Student: The target is a nucleotide-diphospho-sugar transferase from Bacteroidota: MVETTTINNTTTASAETIVMMVSIGNRVHLSNFTYPRLAAWAASHGYSCMLVKKKIITDDRAPHFNKLIAHRLAPGFKRYIIIDDDLMLKAGSPPLPDFDESKVGLCEDPVQSNTPAPHVKWTANTGFIAAYHHSLHLLEQAYQNGEYPYNCWDDSGKGIWGPHDQAALNNILFQKNLVHQLDSRWNYQLVVDYYTNRGKGWYKWTQSRFYRLGFYISLFLPFSKNKKLLKQSYGLHMTMGLYPKFFSLIFK

The starting nanobody is: EVQLVESGGGLVQAGGSLRLSCAASGFTGRILYTDWYRQAPGKQRVVVASIFISGTIDYSNSVKGRFTISRDNAKNTVYLQMNSLKPEDTAVYYCAAIDVTRGDLETEEYWGQGTQVTVSS

Tutor: The structures here are computed rather than measured, so every effect on binding is a prediction.

Student: Numbering sequentially along each chain, what does changing the binder's isoleucine 53 to leucine do?

Tutor: The mutant underperforms the start in silico. This CDR2 mutation keeps the side chain's size and hydrophobicity but moves its branch point. Neither design has a reliable placement on the target, so contacts cannot explain the difference.

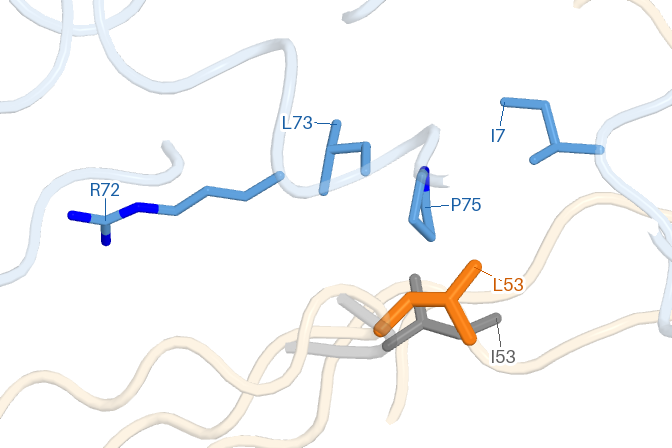
Isoleucine 53 to leucine, with the old side chain gray, the new one orange, and target Ile7, Arg72, Leu73 and Pro75 blue. Each close-up shows one of several predicted models, with close polar atoms joined by dashes; the text counts only contacts that most of the models share.

Student: What about isoleucine 53 to methionine?

Tutor: The modelled interaction gets weaker. Methionine is longer, unbranched and more flexible, but the binding geometry remains too uncertain to say which property matters. Ile53 stays.

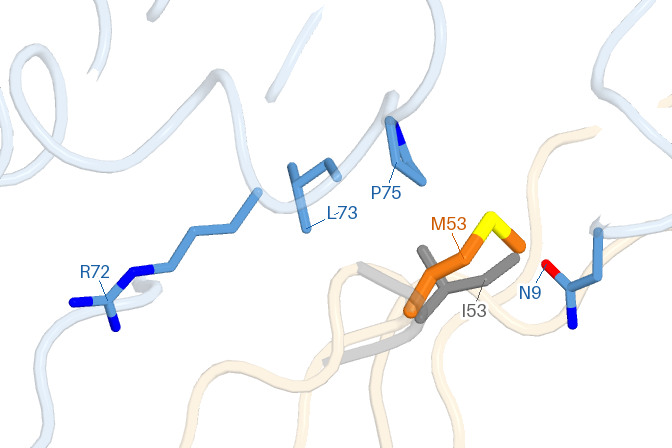
Isoleucine 53 to methionine, with target Asn9, Arg72, Leu73 and Pro75.

Student: And aspartate 58 to leucine, also in CDR2?

Tutor: It underperforms the start in silico. A negative charge gives way to a hydrophobic group, though neither residue can be assigned a dependable partner on the target.

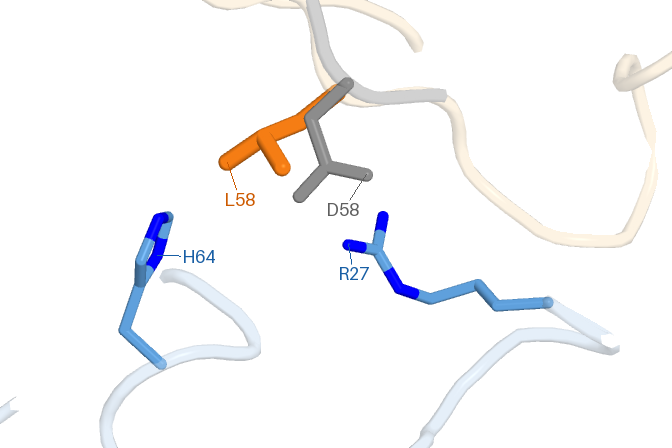
Aspartate 58 to leucine, with target Arg27 and His64, the old binder overlaid on the new pose.

Student: In CDR1, how does leucine 32 to glutamate fare?

Tutor: The modelled interaction is weaker than the start's. Adding a charge can be costly in nonpolar surroundings, but without a settled pose that is only a guess.

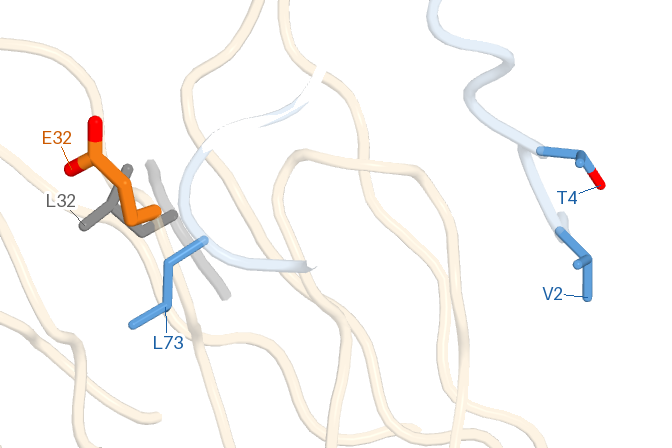
Leucine 32 to glutamate, with target Val2, Thr4 and Leu73.

Student: What follows from glutamate 109 to aspartate in CDR3?

Tutor: This mutant underperforms in silico. The charge is preserved on a side chain one carbon shorter. Reach might matter, but there are no trustworthy contacts to confirm it.

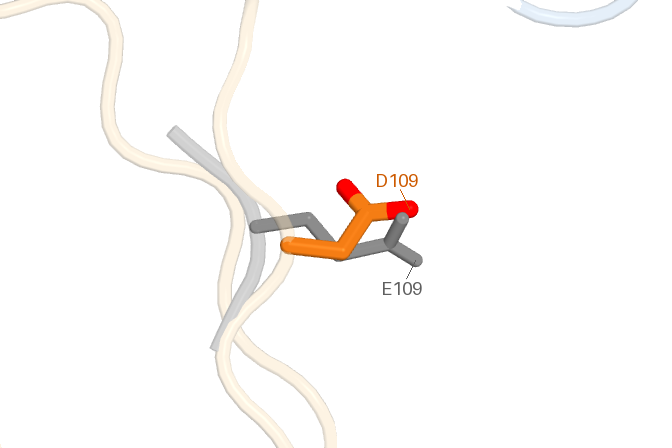
Glutamate 109 to aspartate, the old binder overlaid on the new pose.

Student: And threonine 56 to glutamate in CDR2?

Tutor: The modelled interaction gets weaker, leaving the start as the running best. A small polar residue becomes longer and charged, and the unresolved pose offers no explanation.

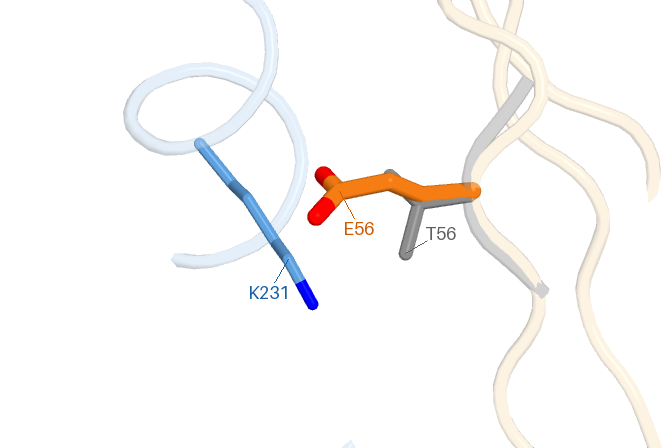
Threonine 56 to glutamate, with target Lys231, the old binder overlaid on the new pose.

Student: What does leucine 105 to glycine do in CDR3?

Tutor: It outperforms the start by a wide margin in silico and becomes the running best. The previously uncertain binder now takes a defined position, with Gly105 hydrogen-bonded to target Leu51, backbone to backbone. Glycine has no side chain and allows unusual backbone angles, so it may let the loop approach closely enough to pair with this target strand.

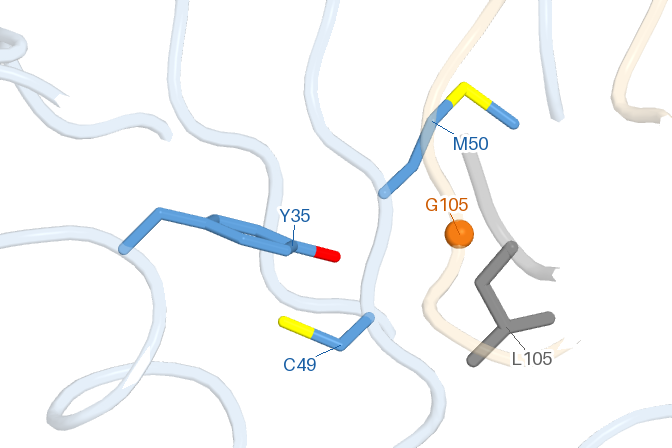
Leucine 105 to glycine, with target Tyr35, Cys49 and Met50, the old binder overlaid on the new pose.

Student: With Gly105 carried forward, what about phenylalanine 52 to tyrosine?

Tutor: The modelled interaction gets much weaker. In CDR2, Phe52 rests against target Ile56, Arg72 and Leu73, whereas the mutant has no reliable placement. Tyrosine adds only a hydroxyl, which suggests that this largely nonpolar patch lacks either room or a hydrogen-bond partner for it.

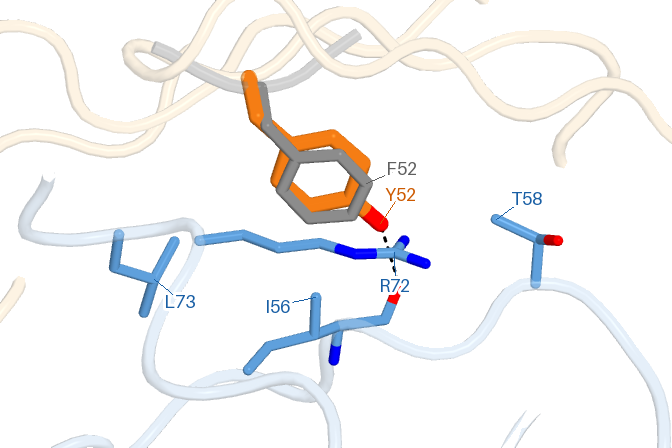
Phenylalanine 52 to tyrosine, with target Ile56, Thr58, Arg72 and Leu73.

Student: How about glycine 103 to serine?

Tutor: It comes out about level with the running best in silico, so Gly103 stays. Neither residue keeps a consistent contact with the target, which probably explains why this CDR3 position tolerates a small side chain.

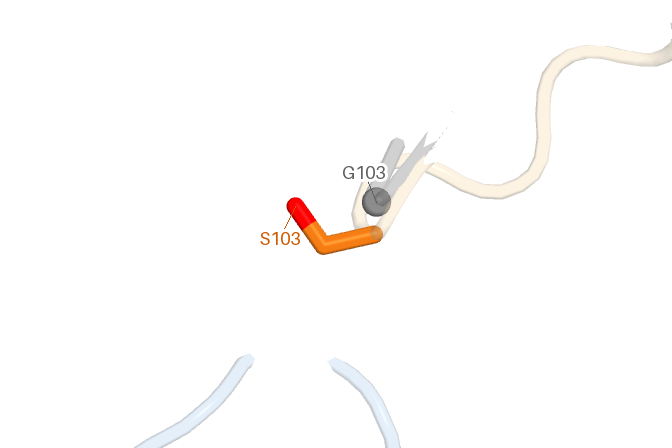
Glycine 103 to serine, with no target residue near enough to show.

Student: What happens with leucine 32 to tyrosine?

Tutor: The mutant underperforms badly in silico. Binder Leu32 lies against target Met50 and Leu73, and with tyrosine the pose becomes uncertain. That hydrophobic spot seems to suit a moderate aliphatic side chain, which would also fit the earlier setback with glutamate.

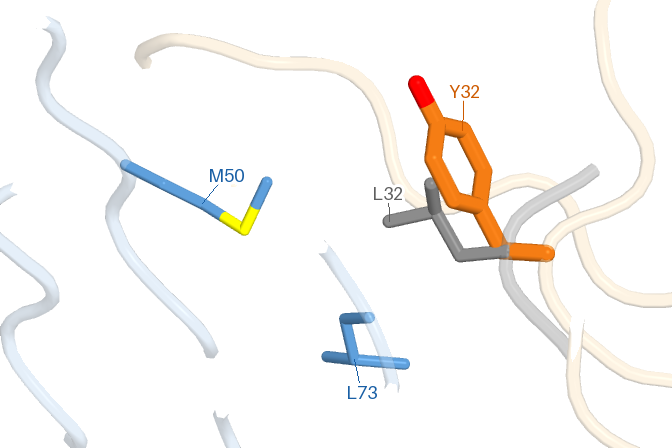
Leucine 32 to tyrosine, with target Met50 and Leu73.

Student: And glycine 105 to tyrosine?

Tutor: The modelled interaction becomes far weaker. Glycine's backbone bond to target Leu51 gives way to an unresolved pose. Leucine and tyrosine both fare poorly here, so bulk probably obstructs the close approach of the two backbones.

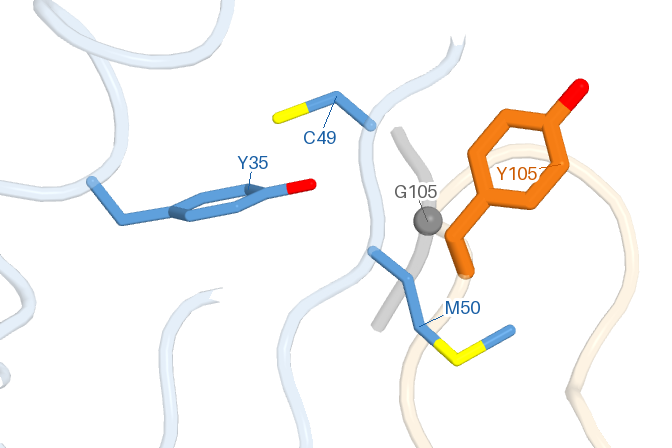
Glycine 105 to tyrosine, with target Tyr35, Cys49 and Met50.

Student: What about isoleucine 98 to valine in CDR3?

Tutor: The modelled interaction gets stronger, and Val98 joins Gly105 in the running best. Both side chains touch target Lys54, so the contacts do not explain the gain. Valine keeps the branched shape with one carbon fewer and may fit more comfortably.

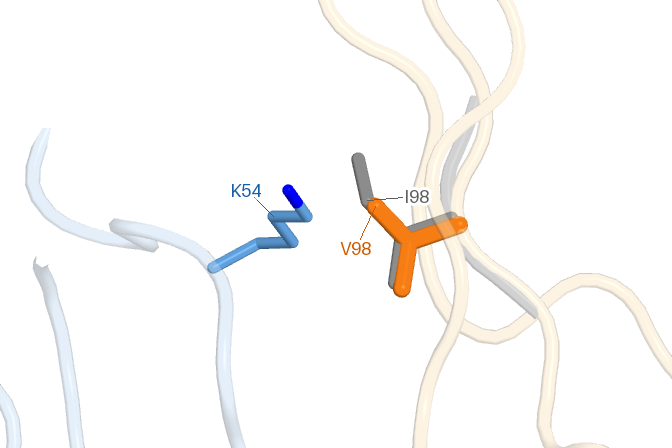
Isoleucine 98 to valine, with target Lys54.

Student: How does aspartate 58 to arginine compare?

Tutor: It falls far short of the running best in silico. Binder Asp58 sits against target Thr58 and forms a salt bridge with target Arg72, while the mutant cannot be placed with confidence. Reversing the charge plausibly turns that attraction into repulsion, and it adds bulk too.

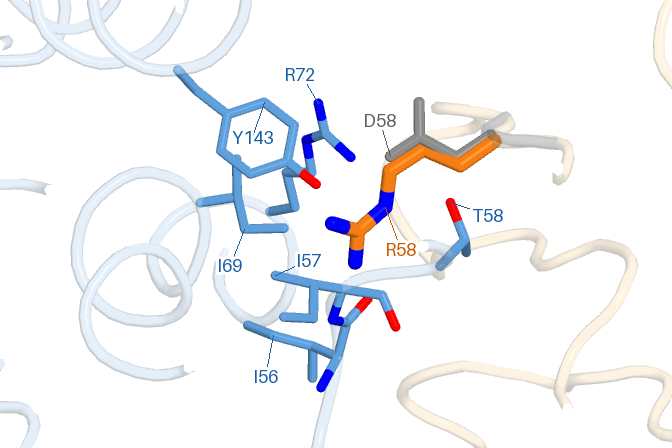
Aspartate 58 to arginine, overlaid on the earlier pose, with target residues including Thr58, Arg72 and Tyr143.

Student: And tyrosine 33 to leucine in CDR1?

Tutor: This mutant outperforms the running best in silico, so Leu33 is carried forward. Tyr33 hydrogen-bonds to the backbone of target Lys54 and Lys55 and touches target Ile56 and Leu73. Leucine retains only the Ile56 contact, so the contacts alone do not account for the gain. Perhaps the smaller side chain eases crowding, or the hydrogen bonds barely repay the cost of taking the hydroxyl out of water.

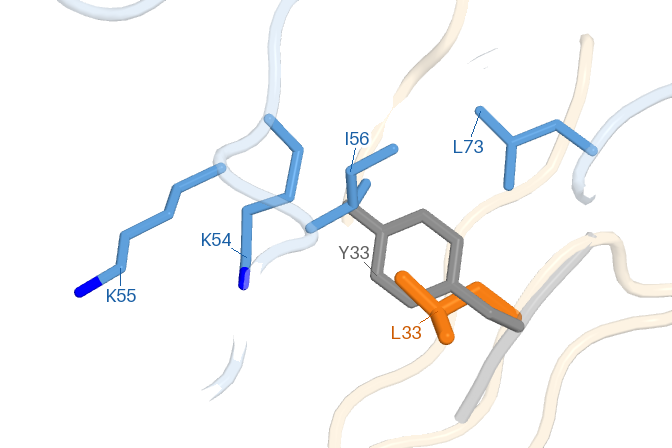
Tyrosine 33 to leucine, with target Lys54, Lys55, Ile56 and Leu73.

Student: What does arginine 30 to proline do in the same loop?

Tutor: The modelled interaction is essentially unchanged, and Arg30 stays. Neither residue engages the target steadily, which may be why losing the charge and restricting the backbone matter little. Binder Leu33 picks up a contact with target Lys54, without a clear benefit.

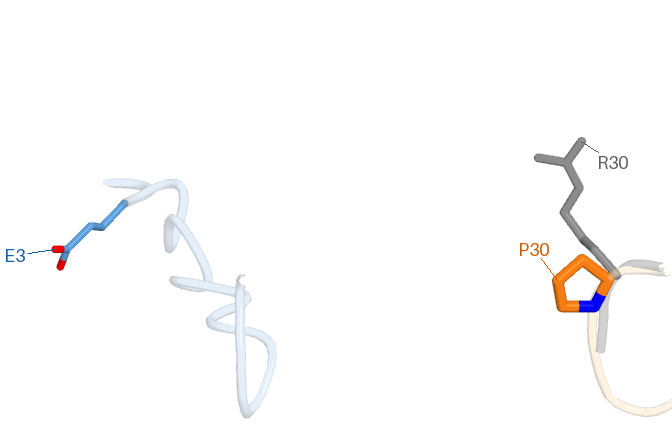
Arginine 30 to proline, with target Glu3.

Student: What about aspartate 58 to threonine?

Tutor: The modelled interaction gets weaker. Threonine only grazes target Thr58 and Arg72, and being neutral it cannot replace aspartate's salt bridge. Since leucine and arginine also lose ground here, the negative charge is probably what counts.

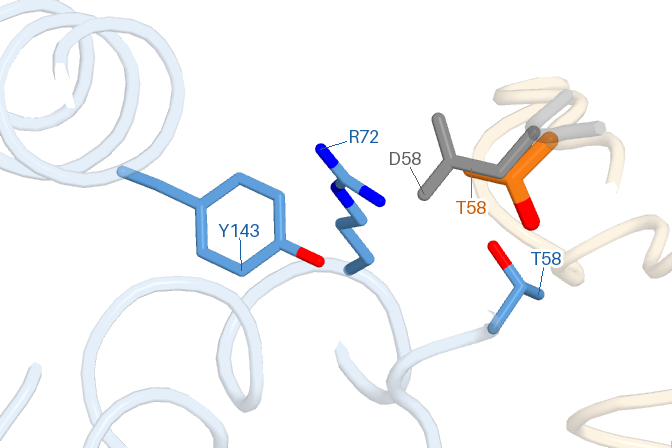
Aspartate 58 to threonine, with target Thr58, Arg72 and Tyr143.

Student: And valine 98 to tryptophan?

Tutor: It underperforms in silico, so Val98 stays. Tryptophan reaches target Val52 and Leu73 as well as Lys54, and binder Tyr59 gains a backbone hydrogen bond to target Thr58. However, binder Glu106 stops packing against target Lys53, and binder Thr107 loses both its contact with target Met50 and its backbone pairing with Leu51. The large ring seems to gain its contacts by disturbing CDR3's fit along the strand.

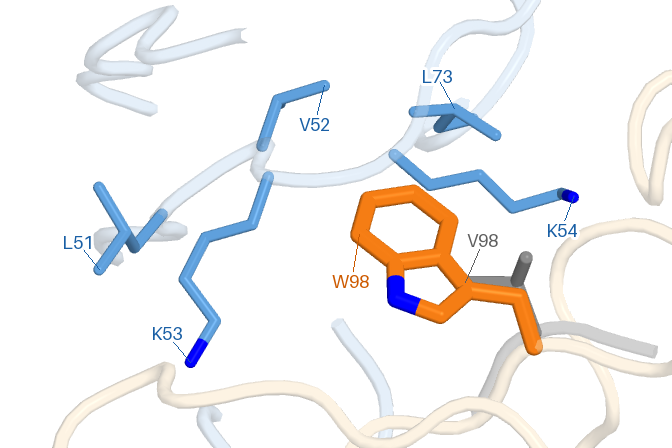
Valine 98 to tryptophan, with target Leu51, Val52, Lys53, Lys54 and Leu73.

Student: Which design is best overall?

Tutor: The one combining leucine 105 to glycine, isoleucine 98 to valine and tyrosine 33 to leucine. It far outperforms the start in silico, and its interface is predicted with confidence.

Its sequence is: EVQLVESGGGLVQAGGSLRLSCAASGFTGRILLTDWYRQAPGKQRVVVASIFISGTIDYSNSVKGRFTISRDNAKNTVYLQMNSLKPEDTAVYYCAAVDVTRGDGETEEYWGQGTQVTVSS

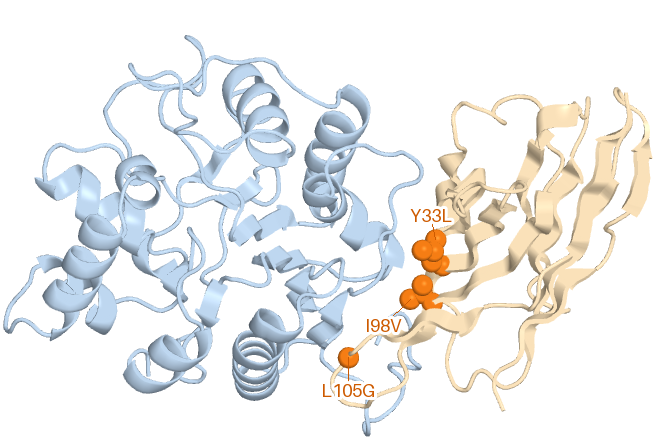
The final complex, with the target pale blue, the binder pale orange and the side chains that differ from the start as orange spheres.

Student: What does this target want from a binder?

Tutor: The predictions favor a CDR3 lying close along the target strand, with Gly105 and Thr107 bonded to the backbone of target Leu51. They also favor acidic side chains facing the target's basic ones: binder Asp35 and Glu109 at Lys54, Glu106 at Lys53, and Asp58 at Arg72. Among these, Asp58 has the most support from mutants.

The preferred hydrophobic contacts place binder Leu32 on target Met50, Leu33 on Ile56, Val98 on Lys54, and Ile53 on Leu73 and Pro75. Binder Phe52 supplies an unsubstituted ring against target Ile56, Arg72 and Leu73, while binder Ser54 and Thr56 add small polar side chains beside that arginine.

The predictions argue against bulk at binder positions 105 and 98, tyrosine at 32, 33 or 52, and losing the negative charge at 58. They favor side chains that preserve the backbone pairing and salt bridges, even where a larger one would touch more of the target.